Side-chain chemistry of a minibinder against a MYM-type domain-containing protein

This site posed a problem of mixed chemistry: aromatic and aliphatic side chains lay along strands and a helix, beside loops rich in polar groups. A binder had to cover nonpolar surface while compensating any polar group that it stripped of water. The target was a MYM-type domain-containing protein from Acidobacteriota, possibly a single domain of it, and the binder was a helical minibinder of 92 residues.

Target sequence: MDAGPSNLANPFYRCAGPNCGVQKGSTDRWWLMWTSFGEYNRPLLYLCAWDEEIAQKEGTLHLCGERCAQRLQSQFMGNVRESQFKRTGA

Starting binder sequence: SLSREQRERIERQAEAAAEDAVRIFRAFLAEKRAATSPEELRRLIEAYMQSLRREFKNQYLFIMATNGVPEPSEAAFERLFAELAERHRAEL

Predicted complex (target, then binder):
Amino acid sequence: MDAGPSNLANPFYRCAGPNCGVQKGSTDRWWLMWTSFGEYNRPLLYLCAWDEEIAQKEGTLHLCGERCAQRLQSQFMGNVRESQFKRTGA
Amino acid sequence: SLSREQRERIERQAEAAAEDAVRIFRAFLAEKRAATSPEELRRLIEAYMQSLRREFKNQYLFIMATNGVPEPSEAAFERLFAELAERHRAEL
């Protein structure tokens, strides 16, 4: 019986923080971040503490710490703001 | 639709994360090479490449959503990832 990657080792999770890429250890306490769309098709940002079920969902970013999460939050805010300016044609 | 600047930002972000991850994984493989069968090493590399694909797709979806693209092109993602994967597989 051939086992999948999870049977060989824990899933390889890497931090999505800008210029980071560190690999998660089994006891590390990490953060999860993802986007969705709310009213008026406005992007929303979600942040929560590590949960293995959520970590495995498509679209979920894995972040090694608060600094990397803050960097991505800043990128989210900047990207959203730029899209709004381009959409209005100002 | 994405501007050229937005596409370049996505590519730079993904490349930076992949470079660090490849460096870490190469060190891991070097440690395992002498004590691990060629078949097991292949499985480890495949698991790594699947992990890299998942992380890259998650970042791609994140940036696309923040730019107002809730359903980005699968074909565009696959082309971008294929270029990334080819470079990093050659480094392993």
């Amino acid at each position: 019986m051939d086992a999948g990657p999870s049977n060989l080792a824990n899933p390889f999770y890497r931090c999505a923080g800008p210029n980071c890429g560190v690999q998660k250890g089994s006891t590390d306490r990490w953060w999860l971040m993802w986007t969705s769309f709310g009213e008026y098709n406005r992007p929303l940002l979600y942040l929560c503490a590590w949960d293995e079920e959520i970590a495995q969902k498509e679209g979920t970013l894995h972040l090694c710490g608060e600094r990397c999460a803050q960097r991505l939050q800043s990128q989210f805010m900047g990207n959203v703001r730029e899209s709004q300016f381009k959409r209005t044609g100002a | 639709s994405l501007s050229r600047e937005q596409r370049e930002r996505i590519e730079r972000q993904a490349e930076a994360a992949a470079e660090d991850a490849v460096r870490i994984f190469r060190a891991f493989l070097a440690e395992k090479r002498a004590a691990t069968s060629p078949e097991e090493l292949r499985r480890l590399i495949e698991a790594y490449m699947q992990s890299l694909r998942r992380e890259f797709k998650n970042q791609y979806l994140f940036i696309m959503a923040t730019n107002g693209v809730p359903e980005p092109s699968e074909a565009a993602f696959e082309r971008l990832f294929a270029e990334l994967a080819e470079r990093h597989r050659a480094e392993l």

Every structure and binding outcome described here was computed, and none was measured.

Design 1. The p.Gly68Leu variant's predicted engagement with the target intensified greatly over the starting binder's. In the binder loop after helix 2, glycine had only grazed target Arg87, whereas leucine lay against target Pro43, Ser83, Gln84 and Arg87 and hydrogen-bonded to the last through its backbone. Filling this space probably explained the gain, and the variant became the running best.

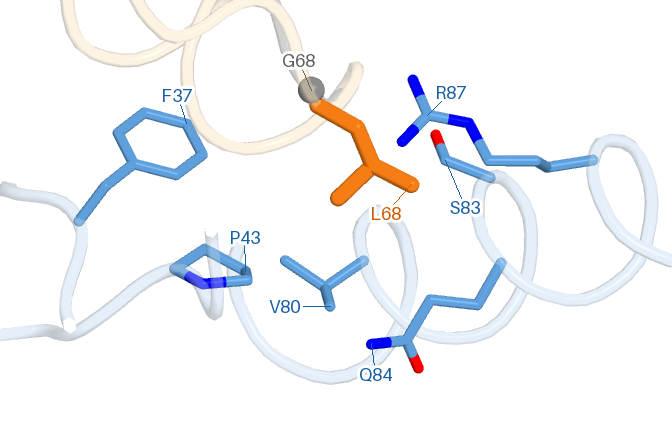
The p.Gly68Leu change, with the old residue gray, the new one orange and target residues, including Pro43, Ser83, Gln84 and Arg87, blue. Here and below, any dashes link polar atoms that lie close in one sampled model; the discussion ignores those that don't recur across predictions.

Design 2. The binder was modified through p.Glu55Asn, and its predicted affinity fell sharply. The helix 2 glutamate had only brushed target Arg14, and the variant could not be placed reliably on the target. So faint a contact did not explain the loss, and glutamate stayed.

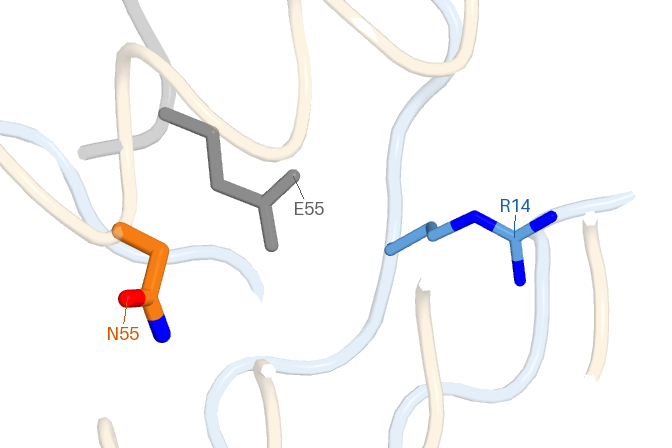
The p.Glu55Asn variant laid onto the earlier pose, near target Arg14.

Design 3. With p.His88Leu, the binder was predicted to bind more avidly. Neither residue at this helix 3 position kept contact with the target, so the effect was presumably indirect, perhaps through the binder's own packing. Elsewhere, binder Ser51 regained a hydrogen bond to the backbone of target Phe12. The change joined the running best.

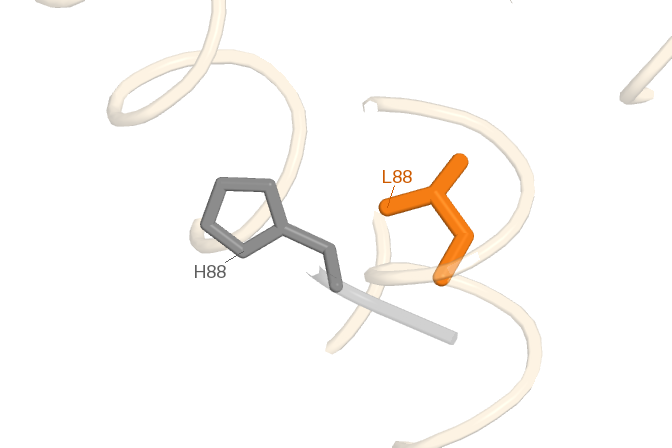
The p.His88Leu change, with the old binder laid onto the new pose and no target residue close enough to draw.

Design 4. For p.Pro70Lys, computed binding was steady. Both residues rested on target Phe37 from the binder loop, suggesting that lysine's methylene groups could stand in for the proline ring. Proline was retained.

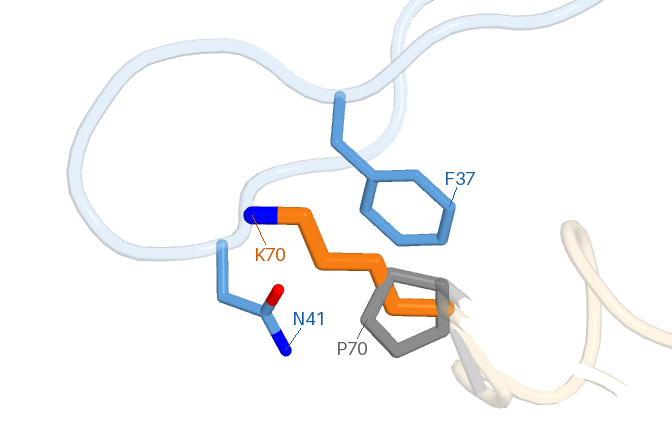
The p.Pro70Lys change beside target Phe37 and Asn41.

Design 5. The p.Asp20His variant's modelled engagement remained steady. On helix 1, aspartate had hydrogen-bonded to the backbone of target Asn19; histidine bonded to that of Cys20 and touched both residues. This looked like an even trade, and it was not adopted.

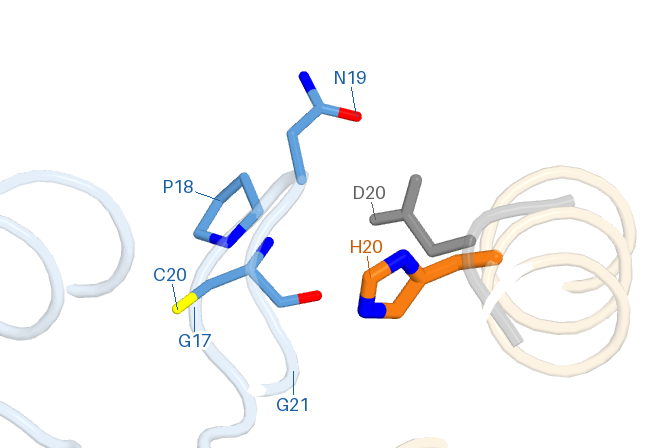
The p.Asp20His change beside target Asn19, Cys20 and Gly21.

Design 6. The next modification was p.Lys57Glu, and predicted affinity fell. The helix 2 lysine had formed a salt bridge with target Glu58, whereas glutamate brought two negative charges together. Attraction had probably turned to repulsion, and lysine stayed.

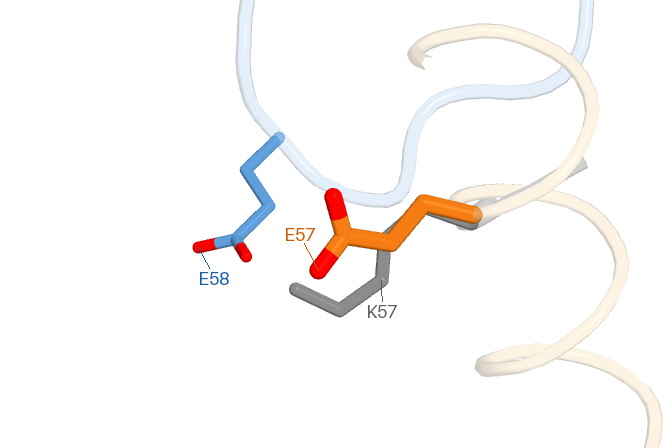
The p.Lys57Glu change opposite target Glu58.

Design 7. With p.Gln59Trp, the binder was expected to bind much as before. Glutamine on helix 2 had skimmed target Ala16 and Leu61, and the much larger indole merely skimmed Leu61. The extra bulk apparently found little to cover and was not kept.

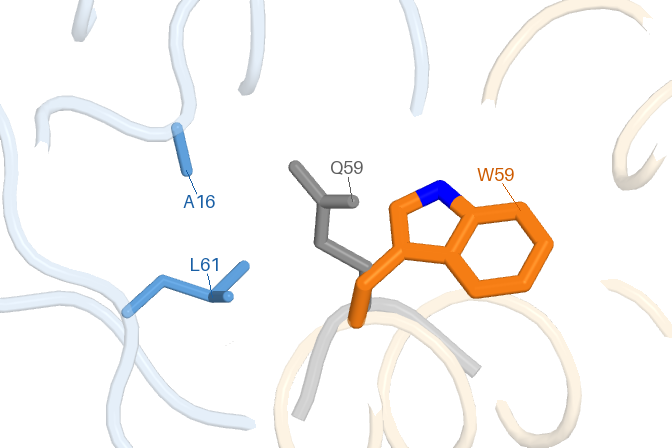
The p.Gln59Trp change near target Ala16 and Leu61.

Design 8. For p.Asp20Ser, predicted binding was about level. Serine gave up the hydrogen bond to the backbone of target Asn19, but binder Arg23 and Gln13 gained bonds to target Asn19 and Asn79, respectively, perhaps in compensation. The running best stood.

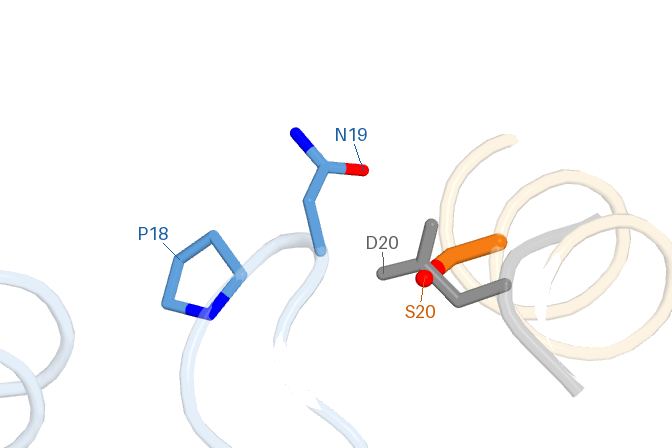
The p.Asp20Ser change near target Pro18 and Asn19.

Design 9. The p.Ser51Ala variant's computed engagement held steady. Alanine on helix 2 still lay against target Phe12 but lacked the hydroxyl that had bonded to its backbone. That bond may have been worth little more than the water it displaced. Serine was retained.

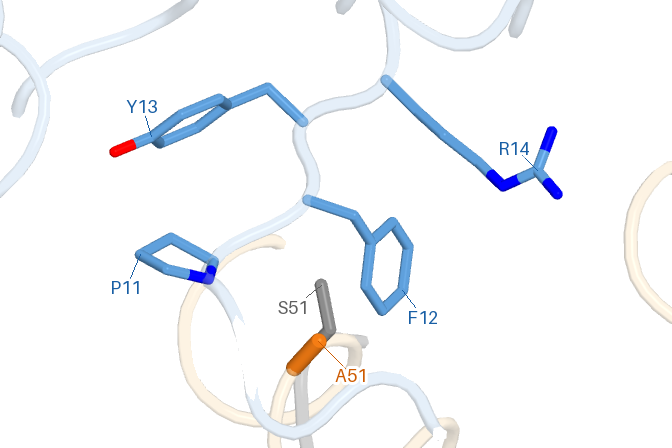
The p.Ser51Ala change beside target Phe12, Tyr13 and Arg14.

Design 10. The binder was altered through p.Asp20Val, and its predicted affinity dropped. Valine touched target Asn19 without aspartate's hydrogen bond. Since serine had also lost that bond without penalty, the likelier cause was valine's nonpolar, beta-branched side chain, ill suited to a polar loop and to a helix. The change was discarded.

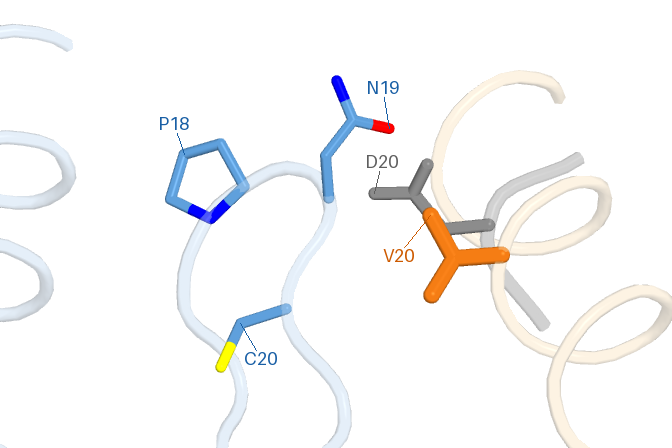
The p.Asp20Val change beside target Pro18, Asn19 and Cys20.

Design 11. With p.Glu5Tyr + p.Tyr48Asp + p.Glu55Ile, the binder was predicted to bind less avidly. Binder position 5 lost a marginal contact with target Lys86, position 48 gave up packing against target Phe12 and Arg14, and position 55 traded a hydrogen bond to the Arg14 backbone for simple packing. Lost aromatic cover and lost hydrogen bonding were both plausible causes, and none of the changes was kept.

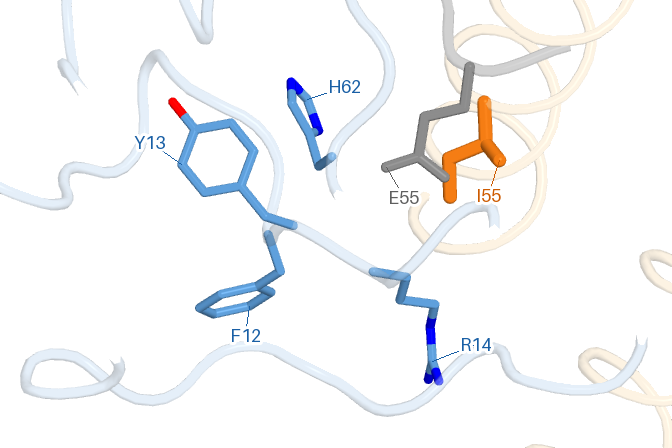
The p.Glu55Ile change near target Arg14 and His62.

Design 12. For p.Glu55Thr + p.Asn58Tyr + p.Thr66Leu, computed binding was far lower. Binder Thr55 lost hold of target Arg14. Binder Tyr58 spread over target Glu58, Gly59, Thr60 and His62 but lacked asparagine's bonds to the Gly59 and Thr60 backbone, while binder Leu66 stayed on the target helix without the bond to Ser83. Packing seemingly could not replace these polar contacts, and the set was dropped.

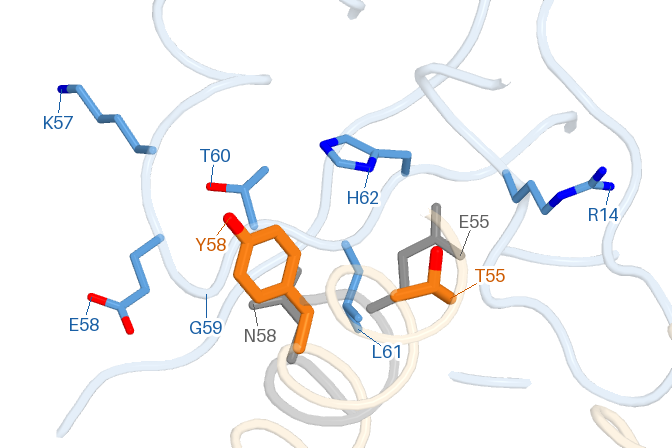
The p.Asn58Tyr and p.Glu55Thr changes near target Arg14, Gly59, Thr60 and His62.

Design 13. The p.Ser51Tyr + p.Leu61Arg + p.Pro70Met variant's predicted engagement faded. Tyrosine added a hydrogen bond to the backbone of target Arg14, arginine a salt bridge with target Glu58, and methionine a contact with target Asn41, although binder Asn58 ceased packing against target Thr60. These mostly added contacts did not explain the decline. The running best stood.

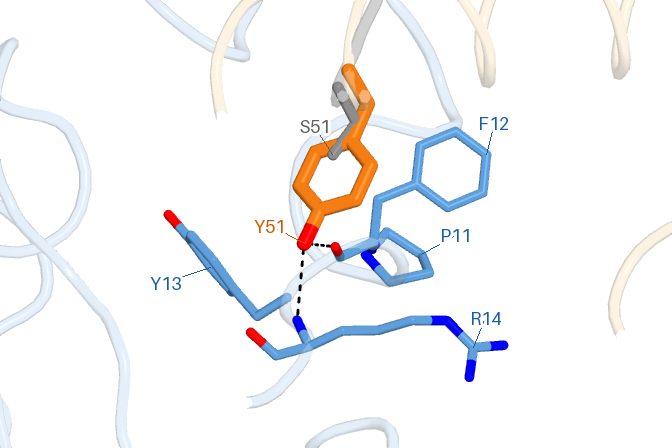
The p.Ser51Tyr change beside target Phe12, Tyr13 and Arg14.

Design 14. The binder was modified through p.Arg9Gln + p.Asn58Arg + p.Phe62Val, and its modelled affinity fell steeply. The pose changed: binder position 9 moved its hydrogen bond from target Ser83 to Asn79, and position 58 left target Gly59 and Thr60 for the backbone of Cys15, Ala16 and Gly17. Binder Phe62 had nestled among target Thr35, Leu61, Leu72 and Phe76, whereas valine reached only Ala16 and Leu72. A polar and a hydrophobic anchor had probably gone together, and the set was rejected.

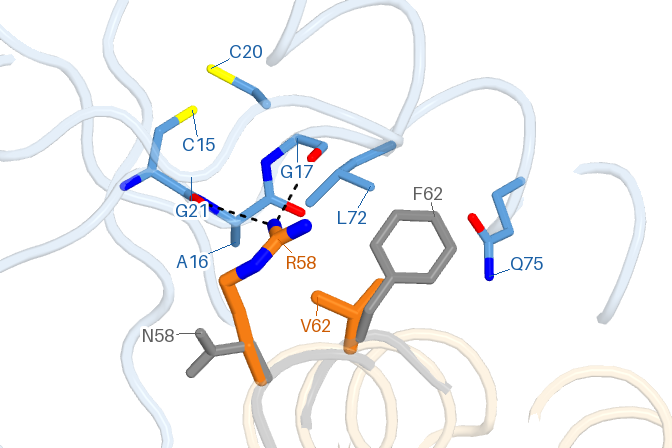
The p.Asn58Arg and p.Phe62Val changes near target Cys15, Ala16, Gly17 and Leu72, with the old binder laid onto the new pose.

Design 15. With p.Arg54Gln + p.Thr66Gly + p.Leu68Val, the binder was expected to bind more avidly. Binder position 54 remained peripheral. Glycine shed threonine's packing against target Phe76, Asn79 and Val80 but made a main-chain hydrogen bond with the Val80 backbone, and valine kept only the contact with target Pro43. Binder Gln13 and Arg23 also gained hydrogen bonds. Smaller residues may have allowed a closer fit, though no single change could be credited. All three entered the running best.

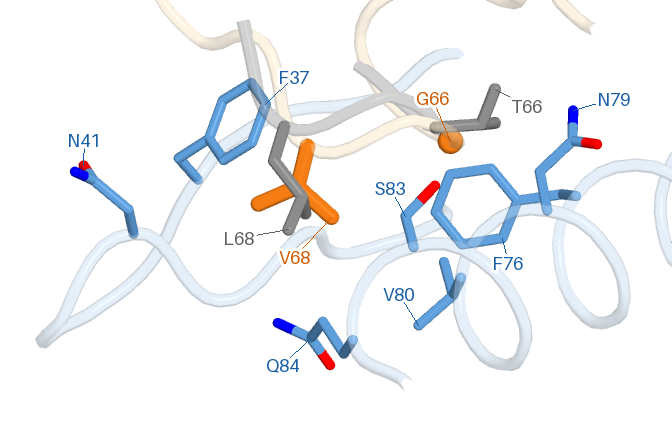
The p.Leu68Val and p.Thr66Gly changes near target Phe76, Asn79, Val80 and Ser83.

Design 16. For p.Ser51Ala on this new background, predicted binding was steady. Serine had by now bonded to target Asn10, Arg14 and the Phe12 backbone, while alanine kept only the packing against Phe12. The hydroxyl again seemed dispensable, though serine stayed.

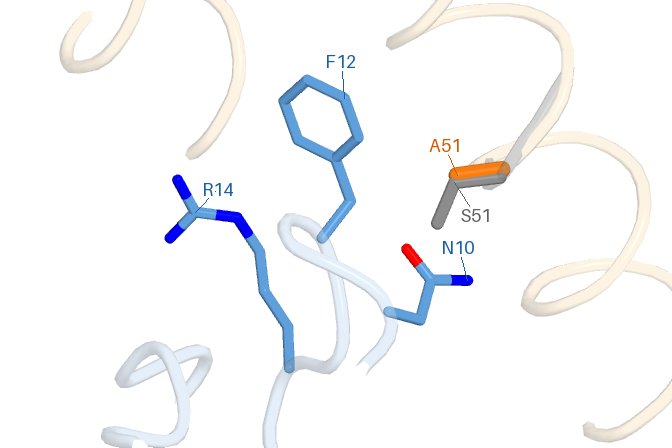
The p.Ser51Ala change beside target Asn10, Phe12 and Arg14.

Design 17. The p.Arg9Gln variant's computed engagement remained level. Arginine on helix 1 had touched target Glu82 and bonded to Ser83; glutamine bonded to target Asn79 instead. The change was not kept, but its neutrality suggested that the loss in design 14 owed more to the other two changes.

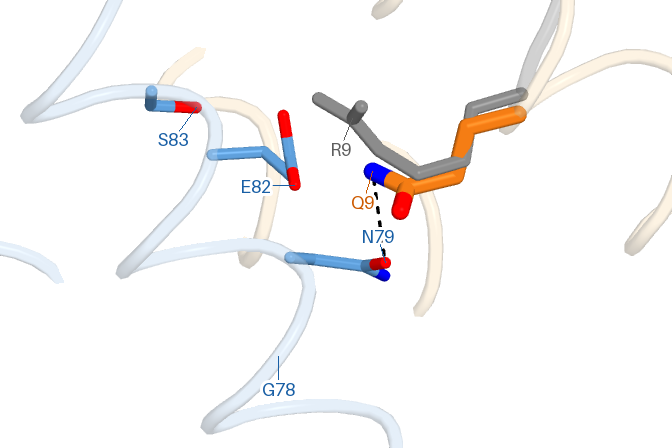
The p.Arg9Gln change near target Asn79, Glu82 and Ser83.

Design 18. The binder was altered through p.Phe28Tyr + p.Asn67Tyr + p.Pro70Tyr, and its predicted affinity held steady. Binder Tyr67 gained hydrogen bonds to target Asn79 and Glu82, but binder Tyr28 loosened from target Phe12, and binder Tyr70 kept target Phe37 while losing Asn41. Gains and losses may have cancelled, and the running best stood.

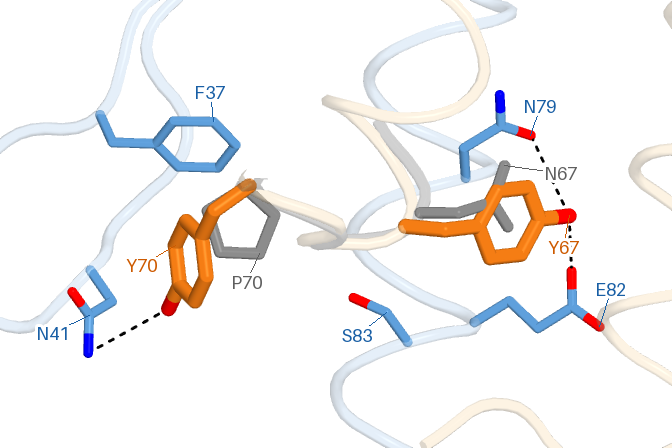
The p.Asn67Tyr and p.Pro70Tyr changes near target Phe37, Asn41, Asn79 and Glu82.

The overall best was design 15, which differed from the start by p.Arg54Gln + p.Thr66Gly + p.Gly68Val + p.His88Leu. Its predicted binding was far better than the starting binder's, and its interface was modelled with confidence.

Final binder sequence: SLSREQRERIERQAEAAAEDAVRIFRAFLAEKRAATSPEELRRLIEAYMQSLRQEFKNQYLFIMAGNVVPEPSEAAFERLFAELAERLRAEL

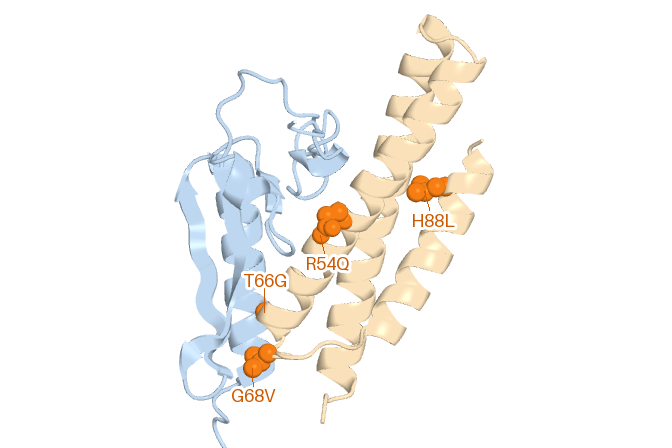
The whole final complex, with the target pale blue, the binder pale orange and side chains that differ from the start as orange spheres.

The predictions favored an interface carried by binder helix 2. An aromatic Phe62 covered target Met33, Thr35, Leu45, Leu61, Leu72 and Phe76, the small amide of binder Asn58 bonded to the target backbone at Gly59 and Thr60, and binder Tyr48 lay on target Phe12 and Arg14, although these three were changed only in combinations. Single changes supported a positive charge at binder position 57, facing target Glu58, and glutamate at binder position 55, which finally bonded to target His62.

Elsewhere on the binder, the predictions favored an aliphatic side chain at 68 against target Pro43, leucine at 88 away from the interface, and glycine at 66 in company with Gln54 and Val68. Binder positions 9, 51, 59 and 70 tolerated the single changes tried, and position 20 accepted polar ones. The choices to avoid were a negative charge at 57, asparagine at 55, valine at 20, and combinations that removed the hydrogen bonds of Asn58 or the aromatic rings at 48 and 62.